A phenylalanine in a loop, flanked by a short strand and a helix, marks the site on this target, a ClpX-type ZB domain-containing protein from the Terrabacteria group.

Target sequence: MTGEDLKCSFCNKQQAQVKKLIKGLEANICDECINHFTVSVERPMKIFDGYKSKCSFCGRTQRNENDIFYEKNGVYICYECLDLCRQILE

Starting nanobody: QVQLQESGGGLVQAGGSLRLSCAASGSTVEDNRMTWYRQAPGKQREWVATMYIYYITTYASSVEGRFTLSRDNAKNTVYLQMNSLKPEDTAVYYCNLYRSGRDYWGQGTQVTVSS

A model of the two together, with the target as the first chain:
Amino acid sequence: MTGEDLKCSFCNKQQAQVKKLIKGLEANICDECINHFTVSVERPMKIFDGYKSKCSFCGRTQRNENDIFYEKNGVYICYECLDLCRQILE
Amino acid sequence: QVQLQESGGGLVQAGGSLRLSCAASGSTVEDNRMTWYRQAPGKQREWVATMYIYYITTYASSVEGRFTLSRDNAKNTVYLQMNSLKPEDTAVYYCNLYRSGRDYWGQGTQVTVSS
């Protein structure tokens, strides 16, 4: 496995620097970034390239302007994947 | 009726690799939480790794970086790729499917890692 599999894709902290690292299809998210993002984001992430951007965790595209994606540094996580990650931490 | 069949266990030297399979019927692996546990003689069953829906996976710290979950939806099968195996990985490995508040278990497959 590569070093990319052992660090958070959003904040770049290593596995050893965080409490939990959750792996998706093409990215990882740590407990700190999960807590930082909020399911109550008021703006949809429609600034994507016309629904071409994919969730880095499940591979789906944004369905409409109300489909919430979170983005940092070119890495995306959709609402469903983020909510699942939050449930895993609880 | 949900049924799970594990396979792929065996004897391997330390540093070696094995791939475990869990074939499901009566429910789909894609739509359900799939978990591997292991149990060594005289010890309590230990969580190893979970595959959630949407390709989301988590791993016990003792196996993270060495074990990888994947699935083949067409074969309705989840895989556990185990690399860099250690004697302490020796156990019976059990596949679990969780659906609607109920757990379904396979009969297990033995993994033995010799030093």

The nanobody meets this residue, target Phe57, and its surroundings mainly through CDR2. Numbering runs sequentially along each chain and follows no antibody scheme. All structures and outcomes described here are computed predictions that no experiment has checked.

## Mutant 1: Y52F

Y52F ranks far worse than the starting design. Binder Tyr52, in CDR2, rests against Leu84 and Ile88 of the target helix. Phenylalanine lacks only the hydroxyl, yet the binder can no longer be placed reliably, a loss these nonpolar contacts do not explain.

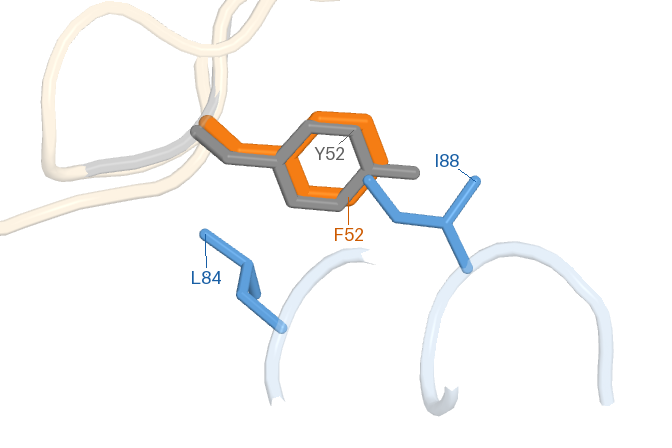
Y52F beside target Leu84 and Ile88, with the old side chain gray, the new one orange and target residues blue. Each close-up shows one of several predicted models, with close polar atoms joined by dashes; the text goes by what most predictions agree on, which may be fewer bonds.

## Mutant 2: T57W

T57W is predicted to be very harmful to the starting design. Binder Thr57 forms a backbone-to-backbone hydrogen bond with Lys23 in the target strand. Tryptophan could in principle do the same, but the modelled complex is too uncertain to reveal the problem.

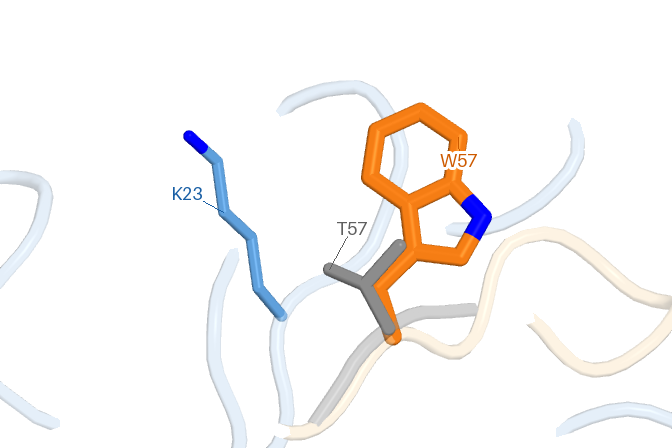
T57W overlaid on the earlier pose, beside target Lys23.

## Mutant 3: Y54P+Y55E+T58L

Y54P+Y55E+T58L is a much poorer predicted binder. Originally, binder Tyr54 touches target Glu80 and Cys81, Tyr55 touches target Leu25, and Thr58 touches target Lys20 and Ile22. The mutant has no dependable placement. Proline may distort CDR2, but the three effects cannot be separated.

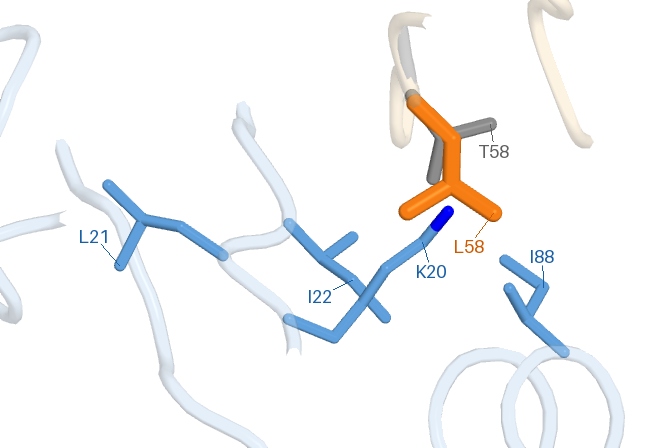
T58L overlaid on the earlier pose, near target Lys20, Ile22 and Ile88.

## Mutant 4: I56L+Y59E+Y98T

I56L+Y59E+Y98T ranks better and becomes the parent sequence, on which further mutations are made. Binder Ile56 lies against target Phe57, Cys81 and Leu84; leucine, branching farther from the backbone, trades Cys81 for target Ile22. Binder Tyr59 has no lasting partner, whereas Glu59 forms a salt bridge with target Lys23.

Position 98, in CDR3, makes no consistent contact before or after, and binder Tyr52 loses touch with target Leu84. The charge pair and the repacking are both plausible causes, though neither is tested alone here.

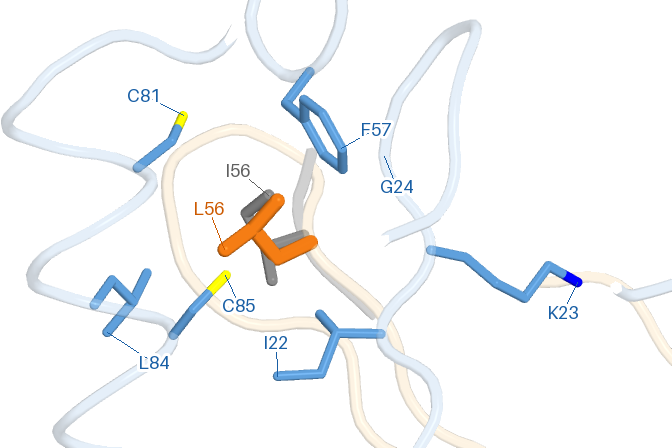
I56L among target Ile22, Phe57, Cys81 and Leu84.

## Mutant 5: Y55G

Y55G is predicted to be helpful and joins the parent sequence. The binder gives up a ring that lies against target Leu25, and glycine only grazes target Lys23. Since contact is lost, the benefit may come from backbone freedom in the CDR2 turn.

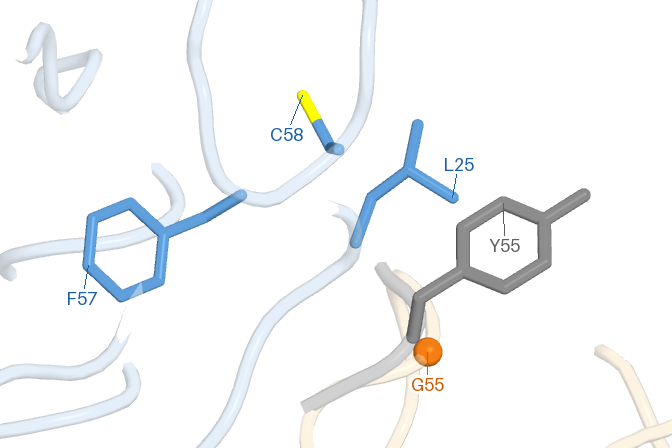
Y55G near target Leu25, Phe57 and Cys58.

## Mutant 6: T57L

With T57L the design ranks worse than the parent sequence. Threonine and leucine both make the backbone hydrogen bond to target Lys23, so the contacts leave the decline unexplained.

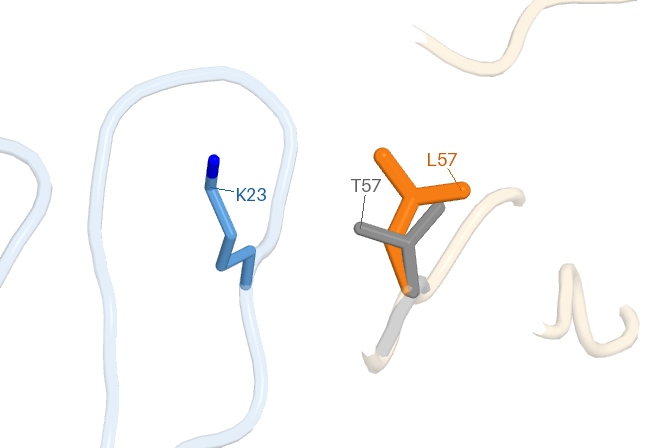
T57L beside target Lys23.

## Mutant 7: Y52R+I53S+Y54A

Y52R+I53S+Y54A is predicted to be very harmful. In the parent sequence these residues cover the target helix: Tyr52 meets target Ile88, Ile53 meets target Leu84, and Tyr54 meets target Glu80, Cys81 and Leu84. No convincing complex remains, probably because so much nonpolar surface disappears at once.

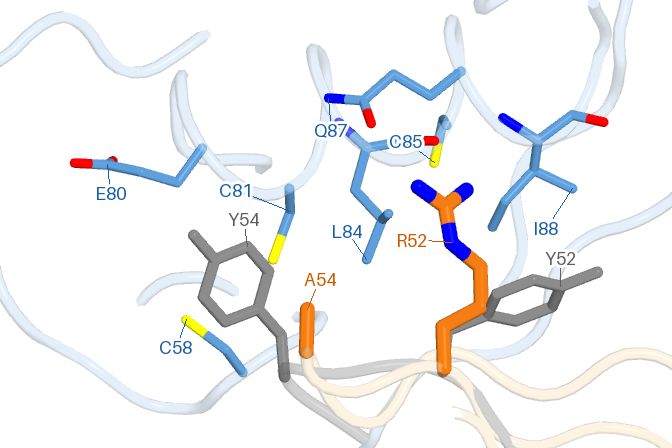
Y52R and Y54A overlaid on the earlier pose, near target Glu80, Cys81, Leu84 and Ile88.

## Mutant 8: L56M

L56M is a poorer predicted binder. Methionine keeps leucine's contacts with target Ile22, Phe57 and Leu84 and also reaches target Lys23, Cys81 and Cys85. Touching more residues need not mean fitting better, and the longer, flexible chain may cost more to hold still.

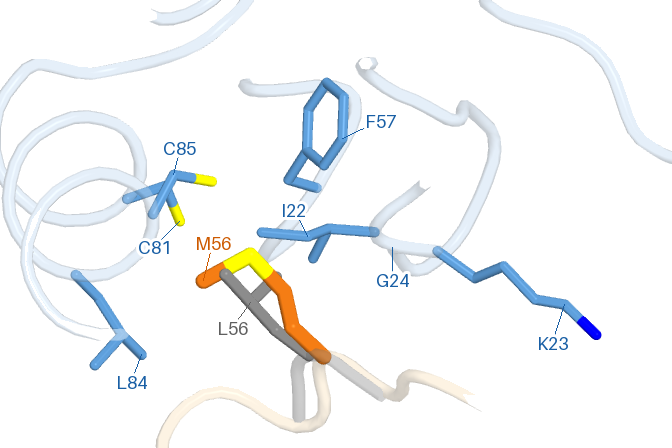
L56M among target Ile22, Phe57, Cys81, Leu84 and Cys85.

## Mutant 9: Y52F

Made in the current parent sequence, Y52F again ranks far worse. Binder Tyr52 here leans on target Ile88, and with phenylalanine the docking becomes uncertain. The same result in two backgrounds suggests that the hydroxyl matters, although no target partner for it is evident.

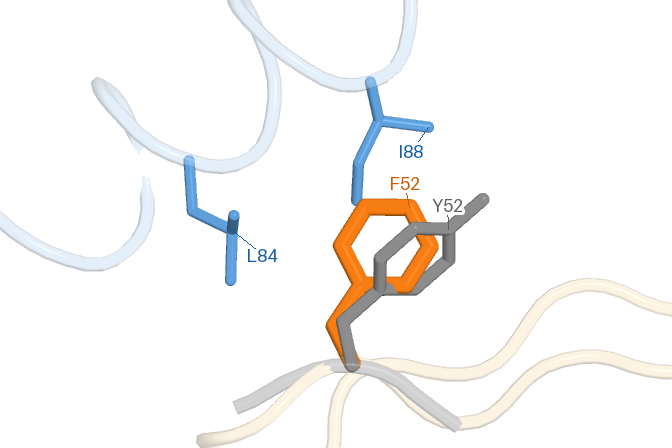
Y52F overlaid on the earlier pose, beside target Leu84 and Ile88.

## Mutant 10: L56K

L56K is predicted to be severely harmful. Binder Leu56 sits among the hydrophobic target residues Ile22, Phe57 and Leu84. Lysine would probably bury an unpaired charge there, and the mutant finds no clear position on the target.

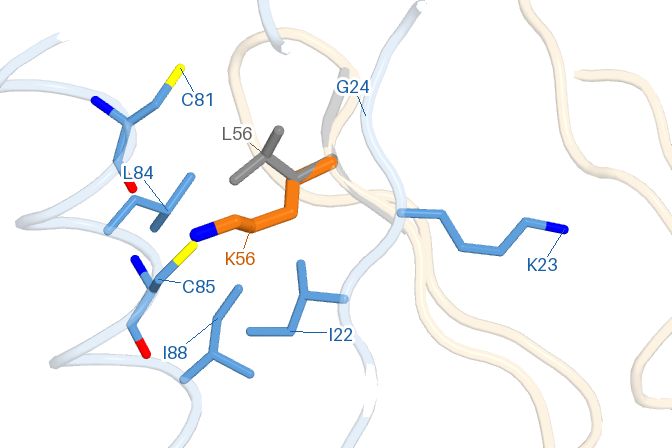
L56K overlaid on the earlier pose, near target Ile22, Cys81 and Leu84.

## Mutant 11: L56W+T57W+T58Y

L56W+T57W+T58Y ranks far worse. The original binder segment fills the hydrophobic patch and runs along target Lys20, Ile22 and Lys23. Three large aromatic side chains may overcrowd it, but the structure is unreliable and no single mutation can be blamed.

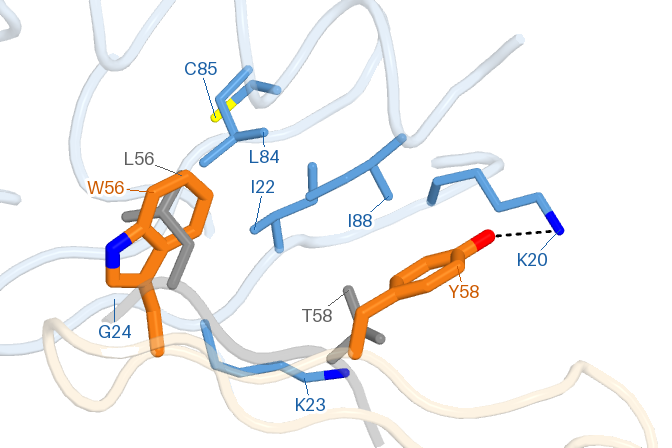
L56W and T58Y near target Lys20, Ile22, Leu84 and Ile88.

## Mutant 12: Y54P+G55F+T58I

Y54P+G55F+T58I is a far poorer predicted binder. It removes the ring lying on the target helix, replaces the glycine near target Lys23, and enlarges the side chain facing target Lys20 and Ile22. No trustworthy arrangement emerges, perhaps because the CDR2 turn stiffens, though the causes are entangled.

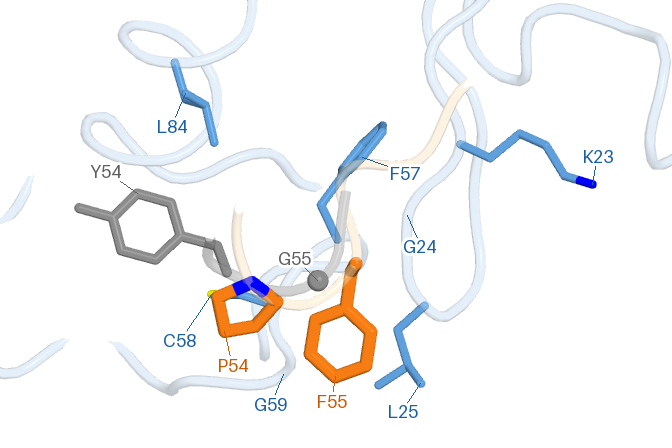
Y54P and G55F overlaid on the earlier pose, near target Lys23, Leu25, Phe57 and Leu84.

## Mutant 13: Y52S

Y52S is predicted to be strongly harmful. Serine has a hydroxyl but lacks the ring that reaches target Ile88, and the binder's placement becomes doubtful. Taken with Y52F, this suggests that the position needs the whole tyrosine.

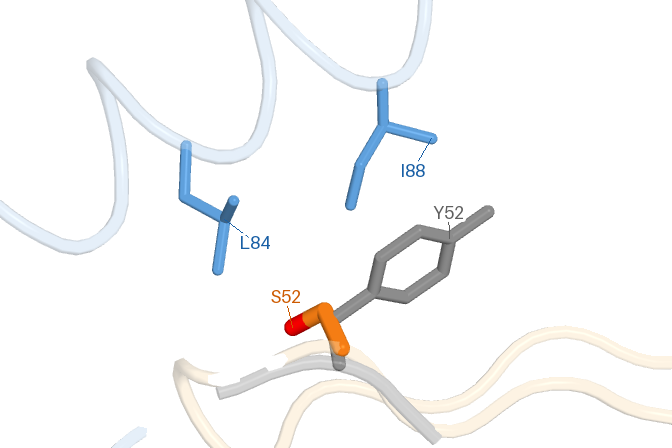
Y52S overlaid on the earlier pose, beside target Leu84 and Ile88.

## Mutant 14: T57W

Made in the current parent sequence, T57W ranks better and is carried forward. Tryptophan preserves threonine's backbone hydrogen bond and also lies against target Lys23, whose long aliphatic stem suits an aromatic ring. Binder Leu56 gains contact with target Cys81.

The same mutation ranks far worse in the starting design, so its effect depends on the intervening changes. Removing the nearby binder Tyr55 or Tyr59 may make room for the ring.

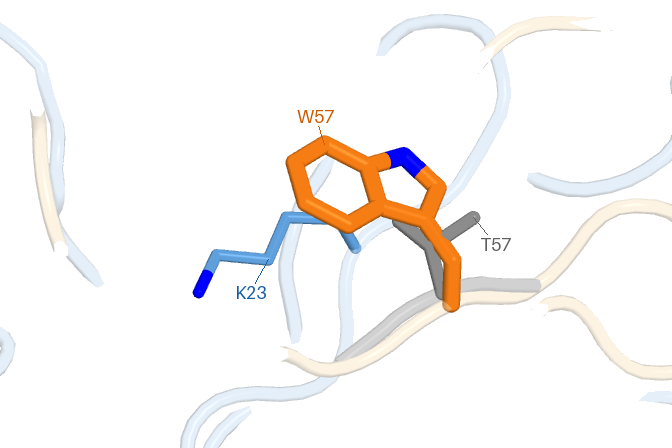
T57W beside target Lys23.

## Mutant 15: Y54K

Y54K is predicted to be harmless, ranking about level, and the parent sequence keeps tyrosine. Lysine retains the contacts with target Glu80, Cys81 and Leu84, adds target Cys58, and forms a salt bridge with Glu80. It also approaches target Arg60, whose like charge may cancel the gain.

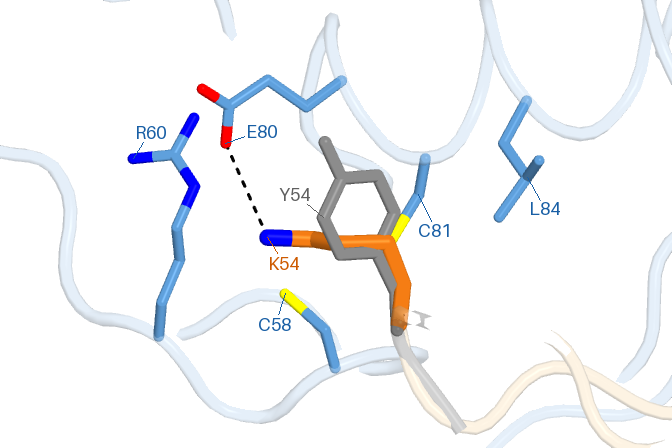
Y54K among target Cys58, Arg60, Glu80, Cys81 and Leu84.

## Mutant 16: L56N

L56N is a much poorer predicted binder. Asparagine is close to leucine in size but would set a polar amide against target Ile22, Phe57, Cys81 and Leu84. The complex is no longer well defined, consistent with a need for hydrophobicity here.

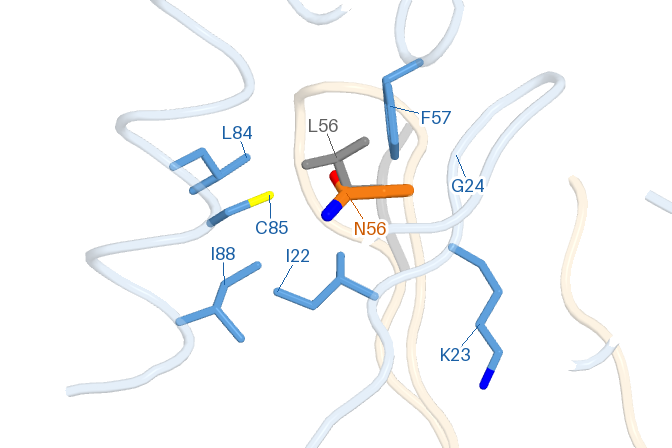
L56N overlaid on the earlier pose, near target Ile22, Phe57 and Leu84.

## Mutant 17: T58V

T58V ranks about the same and is not adopted. Valine, shaped like threonine, keeps the contact with target Ile22 but loses target Lys20, while binder Glu59 gains a hydrogen bond to target Gln15. The threonine hydroxyl appears dispensable.

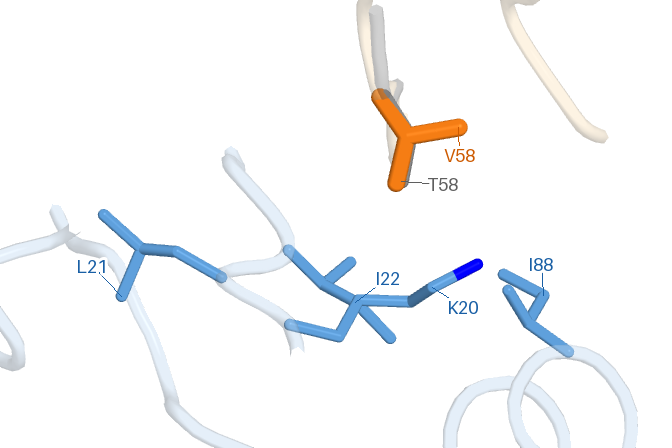
T58V near target Lys20, Leu21, Ile22 and Ile88.

## Mutant 18: E59Y

E59Y is predicted to be very harmful. Restoring the original tyrosine removes the charge that pairs with target Lys23 and leaves the binding mode unresolved. This single reversal shows that binder Glu59 matters in the parent sequence, probably through its salt bridge.

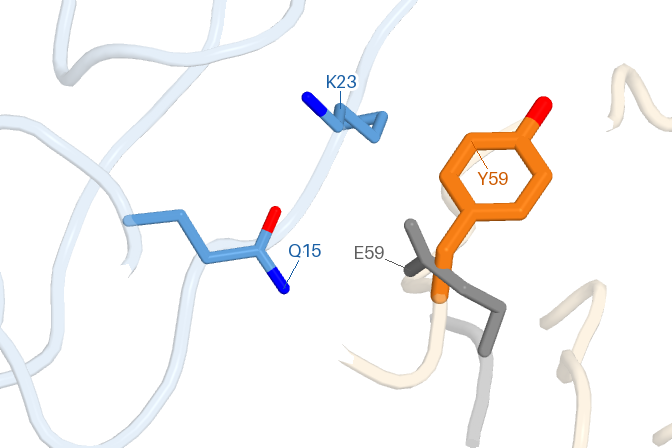
E59Y near target Gln15 and Lys23.

## What the target favors

The best design is mutant 14, which carries Y55G+I56L+T57W+Y59E+Y98T. It ranks far better than the start, and its interface is modelled with confidence.

Final sequence: QVQLQESGGGLVQAGGSLRLSCAASGSTVEDNRMTWYRQAPGKQREWVATMYIYGLWTEASSVEGRFTLSRDNAKNTVYLQMNSLKPEDTAVYYCNLTRSGRDYWGQGTQVTVSS

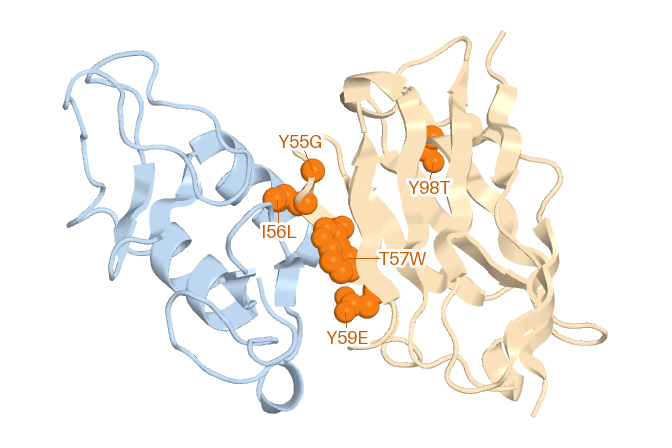
The final complex, with the target pale blue, the binder pale orange and side chains that differ from the start as orange spheres.

The predictions favor leucine at binder position 56, seated among target Ile22, Phe57, Cys81 and Leu84. They also favor engaging target Lys23 through a backbone hydrogen bond, a salt bridge from binder Glu59 and, in this background, the ring of binder Trp57. Glycine is preferred to tyrosine at binder position 55.

Binder Tyr52, Ile53 and Tyr54 cover the target helix, with lysine an acceptable alternative at 54. A small branched residue, threonine or valine, suits binder position 58, and framework Glu64 hydrogen-bonds to target Gln15.

In the binder, the predictions disfavor replacing Tyr52, reverting Glu59, and placing leucine at 57. At 56 they strongly disfavor charged or polar side chains, and methionine less so. Combinations that include proline at 54 or fill 56 to 58 with aromatics also rank poorly.